The target is Type-4 uracil-DNA glycosylase.

Target sequence: MKEENKDRYSQWKKIEEDIKRCKKCNLWRSRKNPVVGEGSIESKILLVGEAPGYWEDINGRPFVGRAGKFLDELLEIAGLKREDIYITNVLKCRPPNNRDPLDEEIKACSPYLDKQIEIINPDIIVTLGNFATRYVLNKYGLKSEPISRIHGRVFKSEKTIITMYHPATAVYNPKMKQVLTNDFLILRAYTKGAKKD

Starting minibinder sequence: MDRLKEYGLSSVYTSHAEELDIDMDNIKGTYAIELGDLFIFVVFYEDDDGEDRIKAAVAYDDDEEATEYDLTEEELFELLDKYLN

All structures, and all judgements of whether a mutation helps, harms or preserves binding, are computed rather than measured.

The first mutant, A32W, replaces a small residue on the binder's first strand that rests against target Tyr172. Relative to the parent, meaning the best design so far, it is predicted to weaken the association. No reliable bound arrangement emerges, possibly because an indole is too bulky for this space.

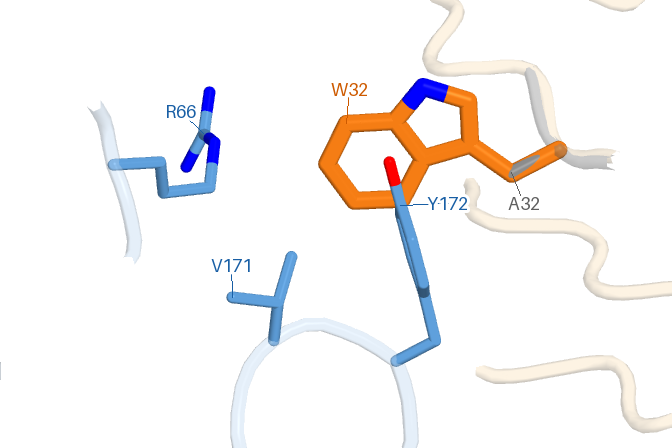
A32W overlaid on the parent's pose near target Arg66, Val171 and Tyr172, with the old side chain gray, the new one orange and target residues blue. In every panel, a dashed line is a polar contact in that particular model; the description keeps to bonds found in a majority of the models.

E68I alters a fourth-strand glutamate that only grazes target Lys175. In this mutant, the modelled bond with the target is weaker than in the parent. The binder cannot be placed with confidence; losing a negative charge near the lysine may contribute, although so marginal a contact explains little.

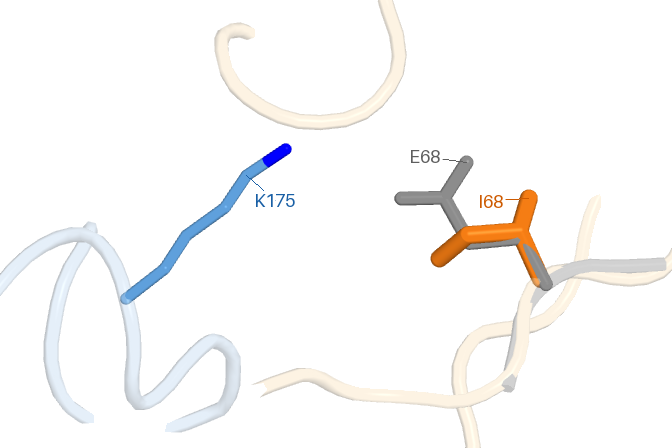
E68I overlaid on the parent's pose beside target Lys175.

In the binder's second helix, E19F replaces a glutamate that lies against target Tyr165 and Met176 and hydrogen-bonds to Asn173. Judged against the parent, it confers improved predicted binding and is carried forward. Phe19 gives up the hydrogen bond but contacts target Thr169, Tyr172, Asn173 and Met176. This partly nonpolar patch probably accommodates an aromatic ring better than a carboxylate, which is costly to withdraw from water.

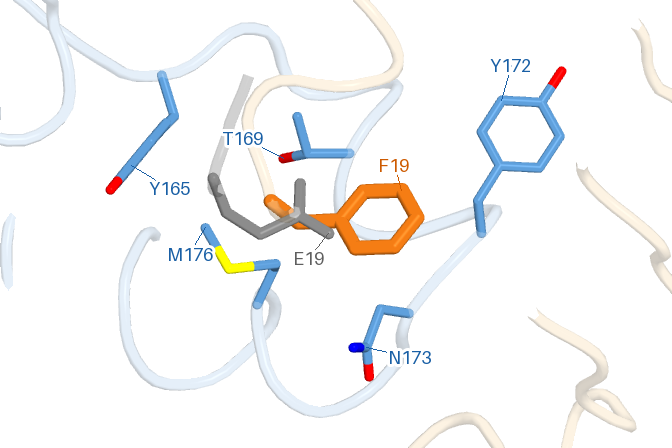
E19F among target Tyr165, Thr169, Tyr172, Asn173 and Met176.

E18Q neutralizes the adjacent glutamate, which touches target Gly129, Asn130, Ile147 and Tyr165 and hydrogen-bonds to the Asn130 side chain and the backbones of Asn130 and His166. The mutant is predicted to behave as a compromised binder. Gln18 keeps the packing but none of these hydrogen bonds, suggesting that the site requires the carboxylate as well as the shape.

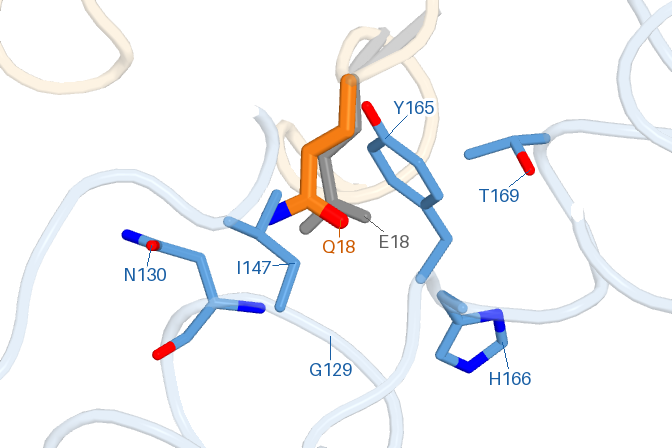
E18Q with target Gly129, Asn130, Ile147, Tyr165 and His166.

T14S removes a methyl group from a second-helix threonine that presses against target Asp100 and hydrogen-bonds to it through both backbone and side chain. Relative to the parent, it strengthens the computed association and is retained. Ser14 preserves the bonds without the packing, so the methyl may have crowded the aspartate. Elsewhere, binder Asp25 gains a salt bridge to target Arg134.

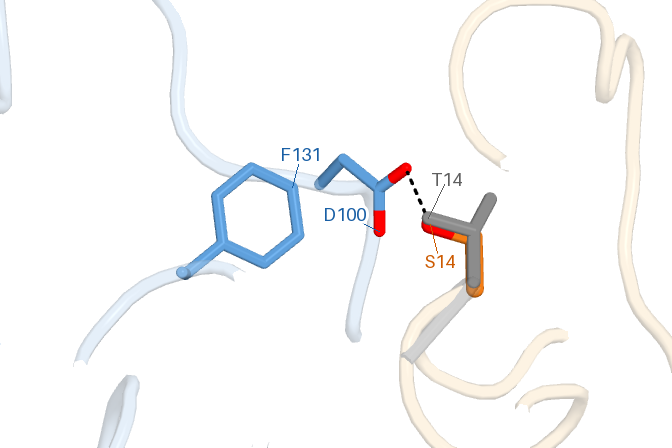
T14S beside target Asp100 and Phe131.

F19I substitutes a branched aliphatic side chain for the ring lying on target Thr169, Tyr172, Asn173 and Met176. In this mutant, the predicted bond is far weaker than in the parent. No dependable model of the complex results. Hydrophobicity alone appears insufficient, perhaps because isoleucine lacks the reach and flat face of a ring.

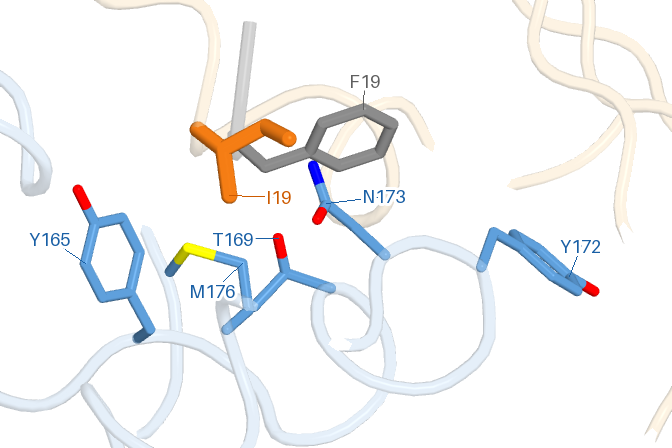
F19I with target Tyr165, Thr169, Tyr172, Asn173 and Met176.

F19Y adds a hydroxyl to the same ring, on the same target patch. Judged against the parent, it confers essentially no change in predicted binding, and Phe19 stays. Tyr19 still meets target Thr169, Asn173 and Met176, though not Tyr172, consistent with the ring providing most of the benefit.

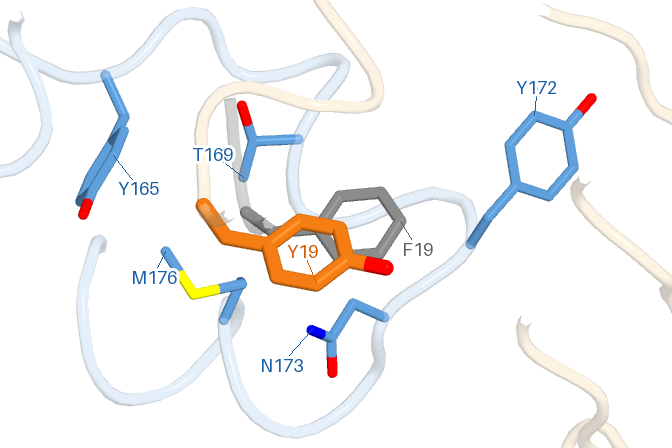
F19Y among target Tyr165, Thr169, Tyr172, Asn173 and Met176.

M24K introduces a positive charge at a binder loop position that brushes target Asn130. The mutant is modelled as a poorer binder than the parent. Lys24 forms a salt bridge with target Asp100, but binder Asp25 loses its bridge to target Arg134, and binder Glu68 its hydrogen bond to target Asn173. The new pairing apparently does not repay these losses.

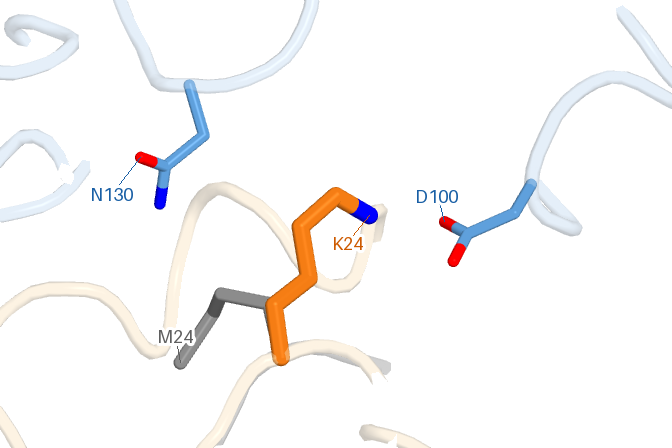
M24K with target Asp100 and Asn130.

S14H places an imidazole where the binder's serine hydrogen-bonds to target Asp100. Relative to the parent, it weakens the predicted association. His14 maintains the bonds and also leans on the aspartate, while binder Phe39 loses contact with target Tyr172. Added bulk here may shift the binder unfavorably.

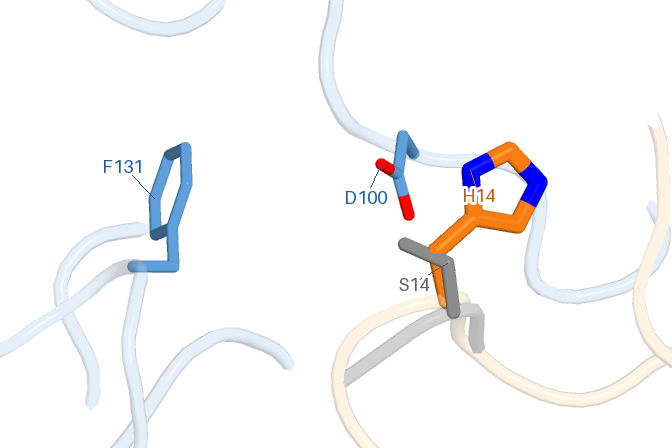
S14H beside target Asp100 and Phe131.

S15A removes the hydroxyl of a second-helix serine that hydrogen-bonds to target Glu50 and touches Phe131. In this mutant, the computed bond with the target is stronger, and it becomes the parent. Ala15 sits against target His166 and makes a backbone hydrogen bond to Thr169, which also gains a bond from binder Glu18. A small resettling of the helix may outweigh both the lost hydroxyl and the approach of Glu18 to the like-charged target Glu50.

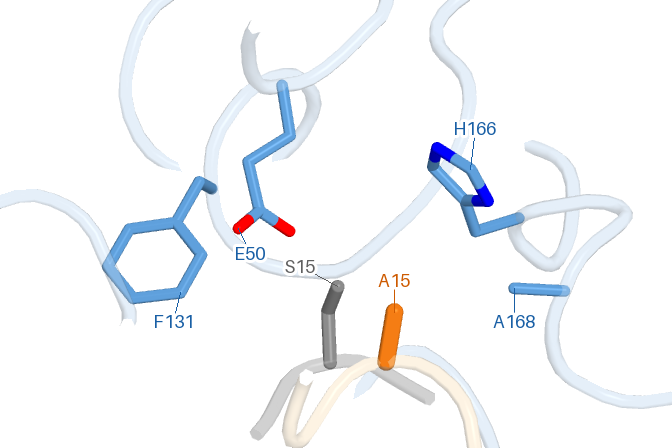
S15A with target Glu50, Phe131, His166 and Ala168.

On the binder's second strand, F41W enlarges a ring that rests on target Tyr172. Judged against the parent, it confers greatly diminished predicted binding. Trp41 reaches both Tyr172 and Asn173 of the target, but binder Phe19 loses contact with Asn173 and binder Glu34 loses its hydrogen bond to Tyr172. The indole probably displaces its neighbors.

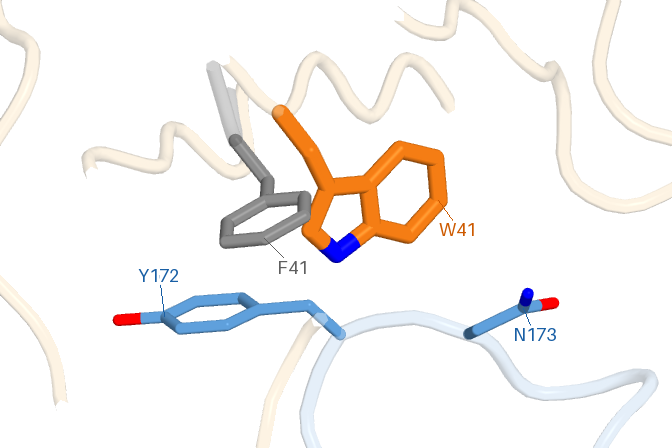
F41W against target Tyr172 and Asn173.

A15S/F41L restores serine where alanine meets target His166 and Thr169, and puts leucine in place of the ring on target Tyr172. The mutant is predicted to behave as an improved binder, and both mutations are kept. Ser15 regains its hydrogen bond to target Glu50, Leu41 retains the Tyr172 contact, and binder Glu18 no longer lies close to Glu50. Reduced crowding and repulsion are plausible reasons, but neither mutation can be credited separately.

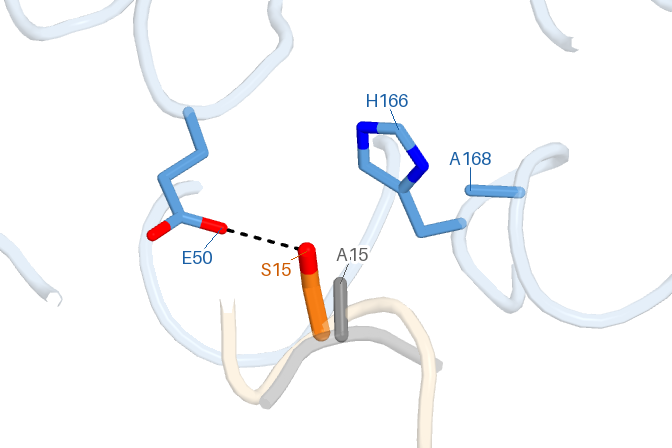
A15S, from the double mutant, with target Glu50, His166 and Ala168.

E18R/A66L reverses the charge of the glutamate bonded to the backbones of target Asn130 and His166, and enlarges a loop alanine that touches target Asn173 and bonds to it through its own backbone. Relative to the parent, the pair severely weakens the predicted association. No trustworthy bound position is obtained. Arginine seems ill suited to a carboxylate site, although the leucine may share responsibility.

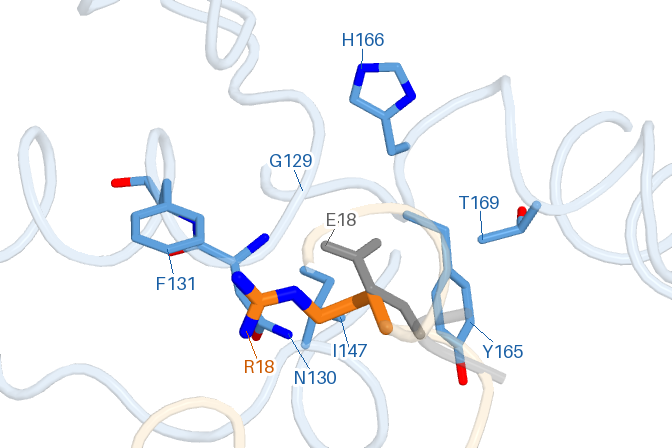
E18R overlaid on the parent's pose near target Gly129, Asn130, Ile147, Tyr165 and His166.

F19N puts a short amide in place of the ring covering target Thr169, Tyr172, Asn173 and Met176. In this mutant, the expected bond is weaker than in the parent. Asn19 touches target Tyr165, Thr169 and Met176 but misses Tyr172 and Asn173, again suggesting that a broad aromatic surface matters.

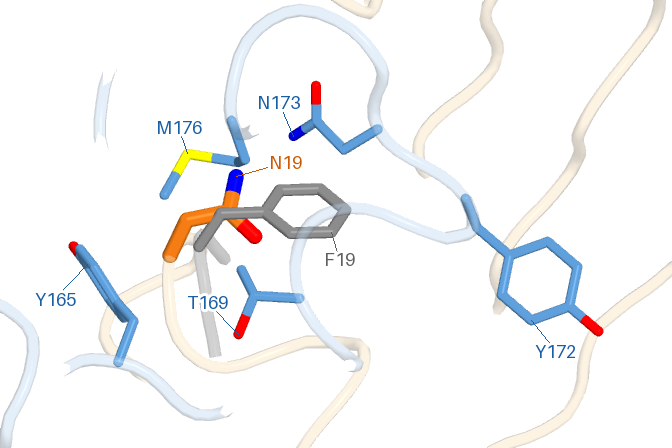
F19N among target Tyr165, Thr169, Tyr172, Asn173 and Met176.

S14N exchanges the serine hydrogen-bonded to target Asp100 for asparagine. Judged against the parent, it confers diminished binding in the model. Asn14 contacts the aspartate and keeps a side-chain bond, but the backbone bond disappears, as does the bond from binder Asp21 to target Ser148. Like threonine and histidine, asparagine may be too large for the best fit.

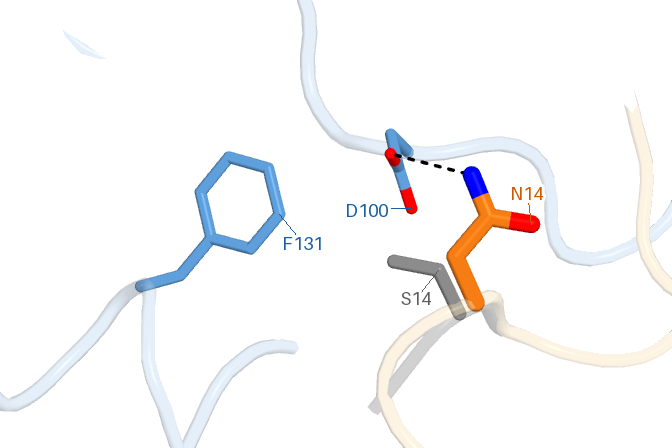
S14N beside target Asp100 and Phe131.

F19E/D61H returns glutamate to the position facing target Thr169, Tyr172, Asn173 and Met176, and changes a loop aspartate that scarcely reaches target Pro174. The mutant is predicted to be a severely compromised binder. Glu19 retains only Met176, while His61 remains peripheral. Loss of the ring is the likelier cause, given the single mutations at position 19, but a contribution from His61 cannot be excluded.

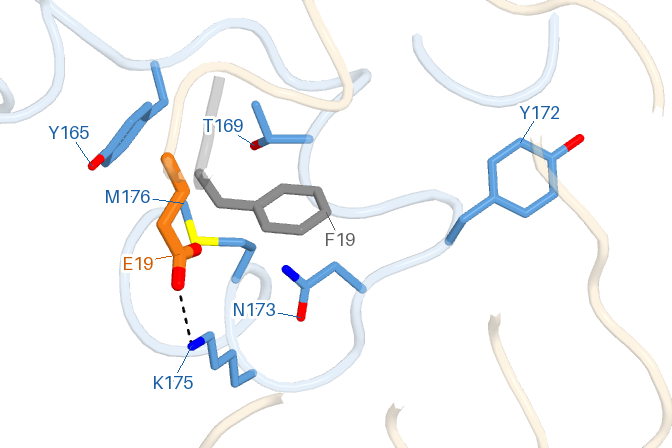
F19E, from the double mutant, with target Thr169, Tyr172, Asn173 and Met176.

Y13P replaces a binder loop tyrosine that contacts target Glu50, Ala51, Pro52, Pro95, Asn98 and Arg99 and hydrogen-bonds to the backbones of Pro52 and Asn98. Relative to the parent, it does not appreciably alter the predicted association, and Tyr13 is retained. Pro13 touches only Asn98. The contacts do not explain this tolerance, although a stiffer loop might compensate.

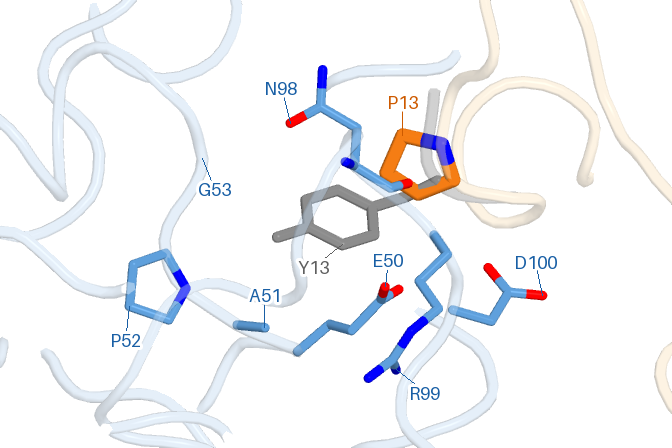
Y13P with target Glu50, Ala51, Pro52, Asn98 and Arg99.

The best design overall is T14S/E19F/F41L, which has a confidently modelled interface and is predicted to bind far better than the starting design.

Its sequence is: MDRLKEYGLSSVYSSHAEFLDIDMDNIKGTYAIELGDLFILVVFYEDDDGEDRIKAAVAYDDDEEATEYDLTEEELFELLDKYLN

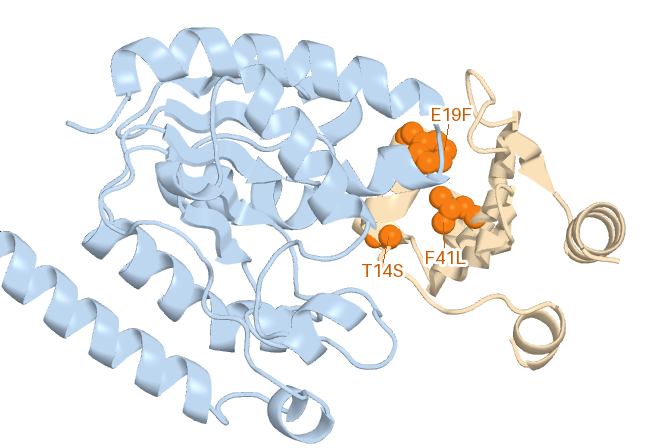
The final complex, with the target pale blue, the binder pale orange and side chains that differ from the start as orange spheres.

The predictions favor a binder anchored by its second helix. Position 14 is best served by a small hydroxyl side chain bonding to target Asp100, position 18 by a glutamate engaging the backbones of target Asn130 and His166, and position 19 by phenylalanine or tyrosine lying across target Thr169, Asn173 and Met176. Position 15 accepts either small residue tried: alanine is preferred alongside Phe41, while the best design pairs serine with Leu41. Around target Tyr172, the models favor modest nonpolar side chains such as binder Ala32 and Leu41. Binder Tyr13, despite its extensive contacts, can give way to proline with little predicted effect.

The predictions disfavor tryptophan at binder positions 32 and 41, residues larger than serine at 14, loss of the carboxylate at 18 and nonaromatic residues at 19. They also disfavor isoleucine at 68 and lysine at 24, where a new salt bridge comes at the expense of existing interactions.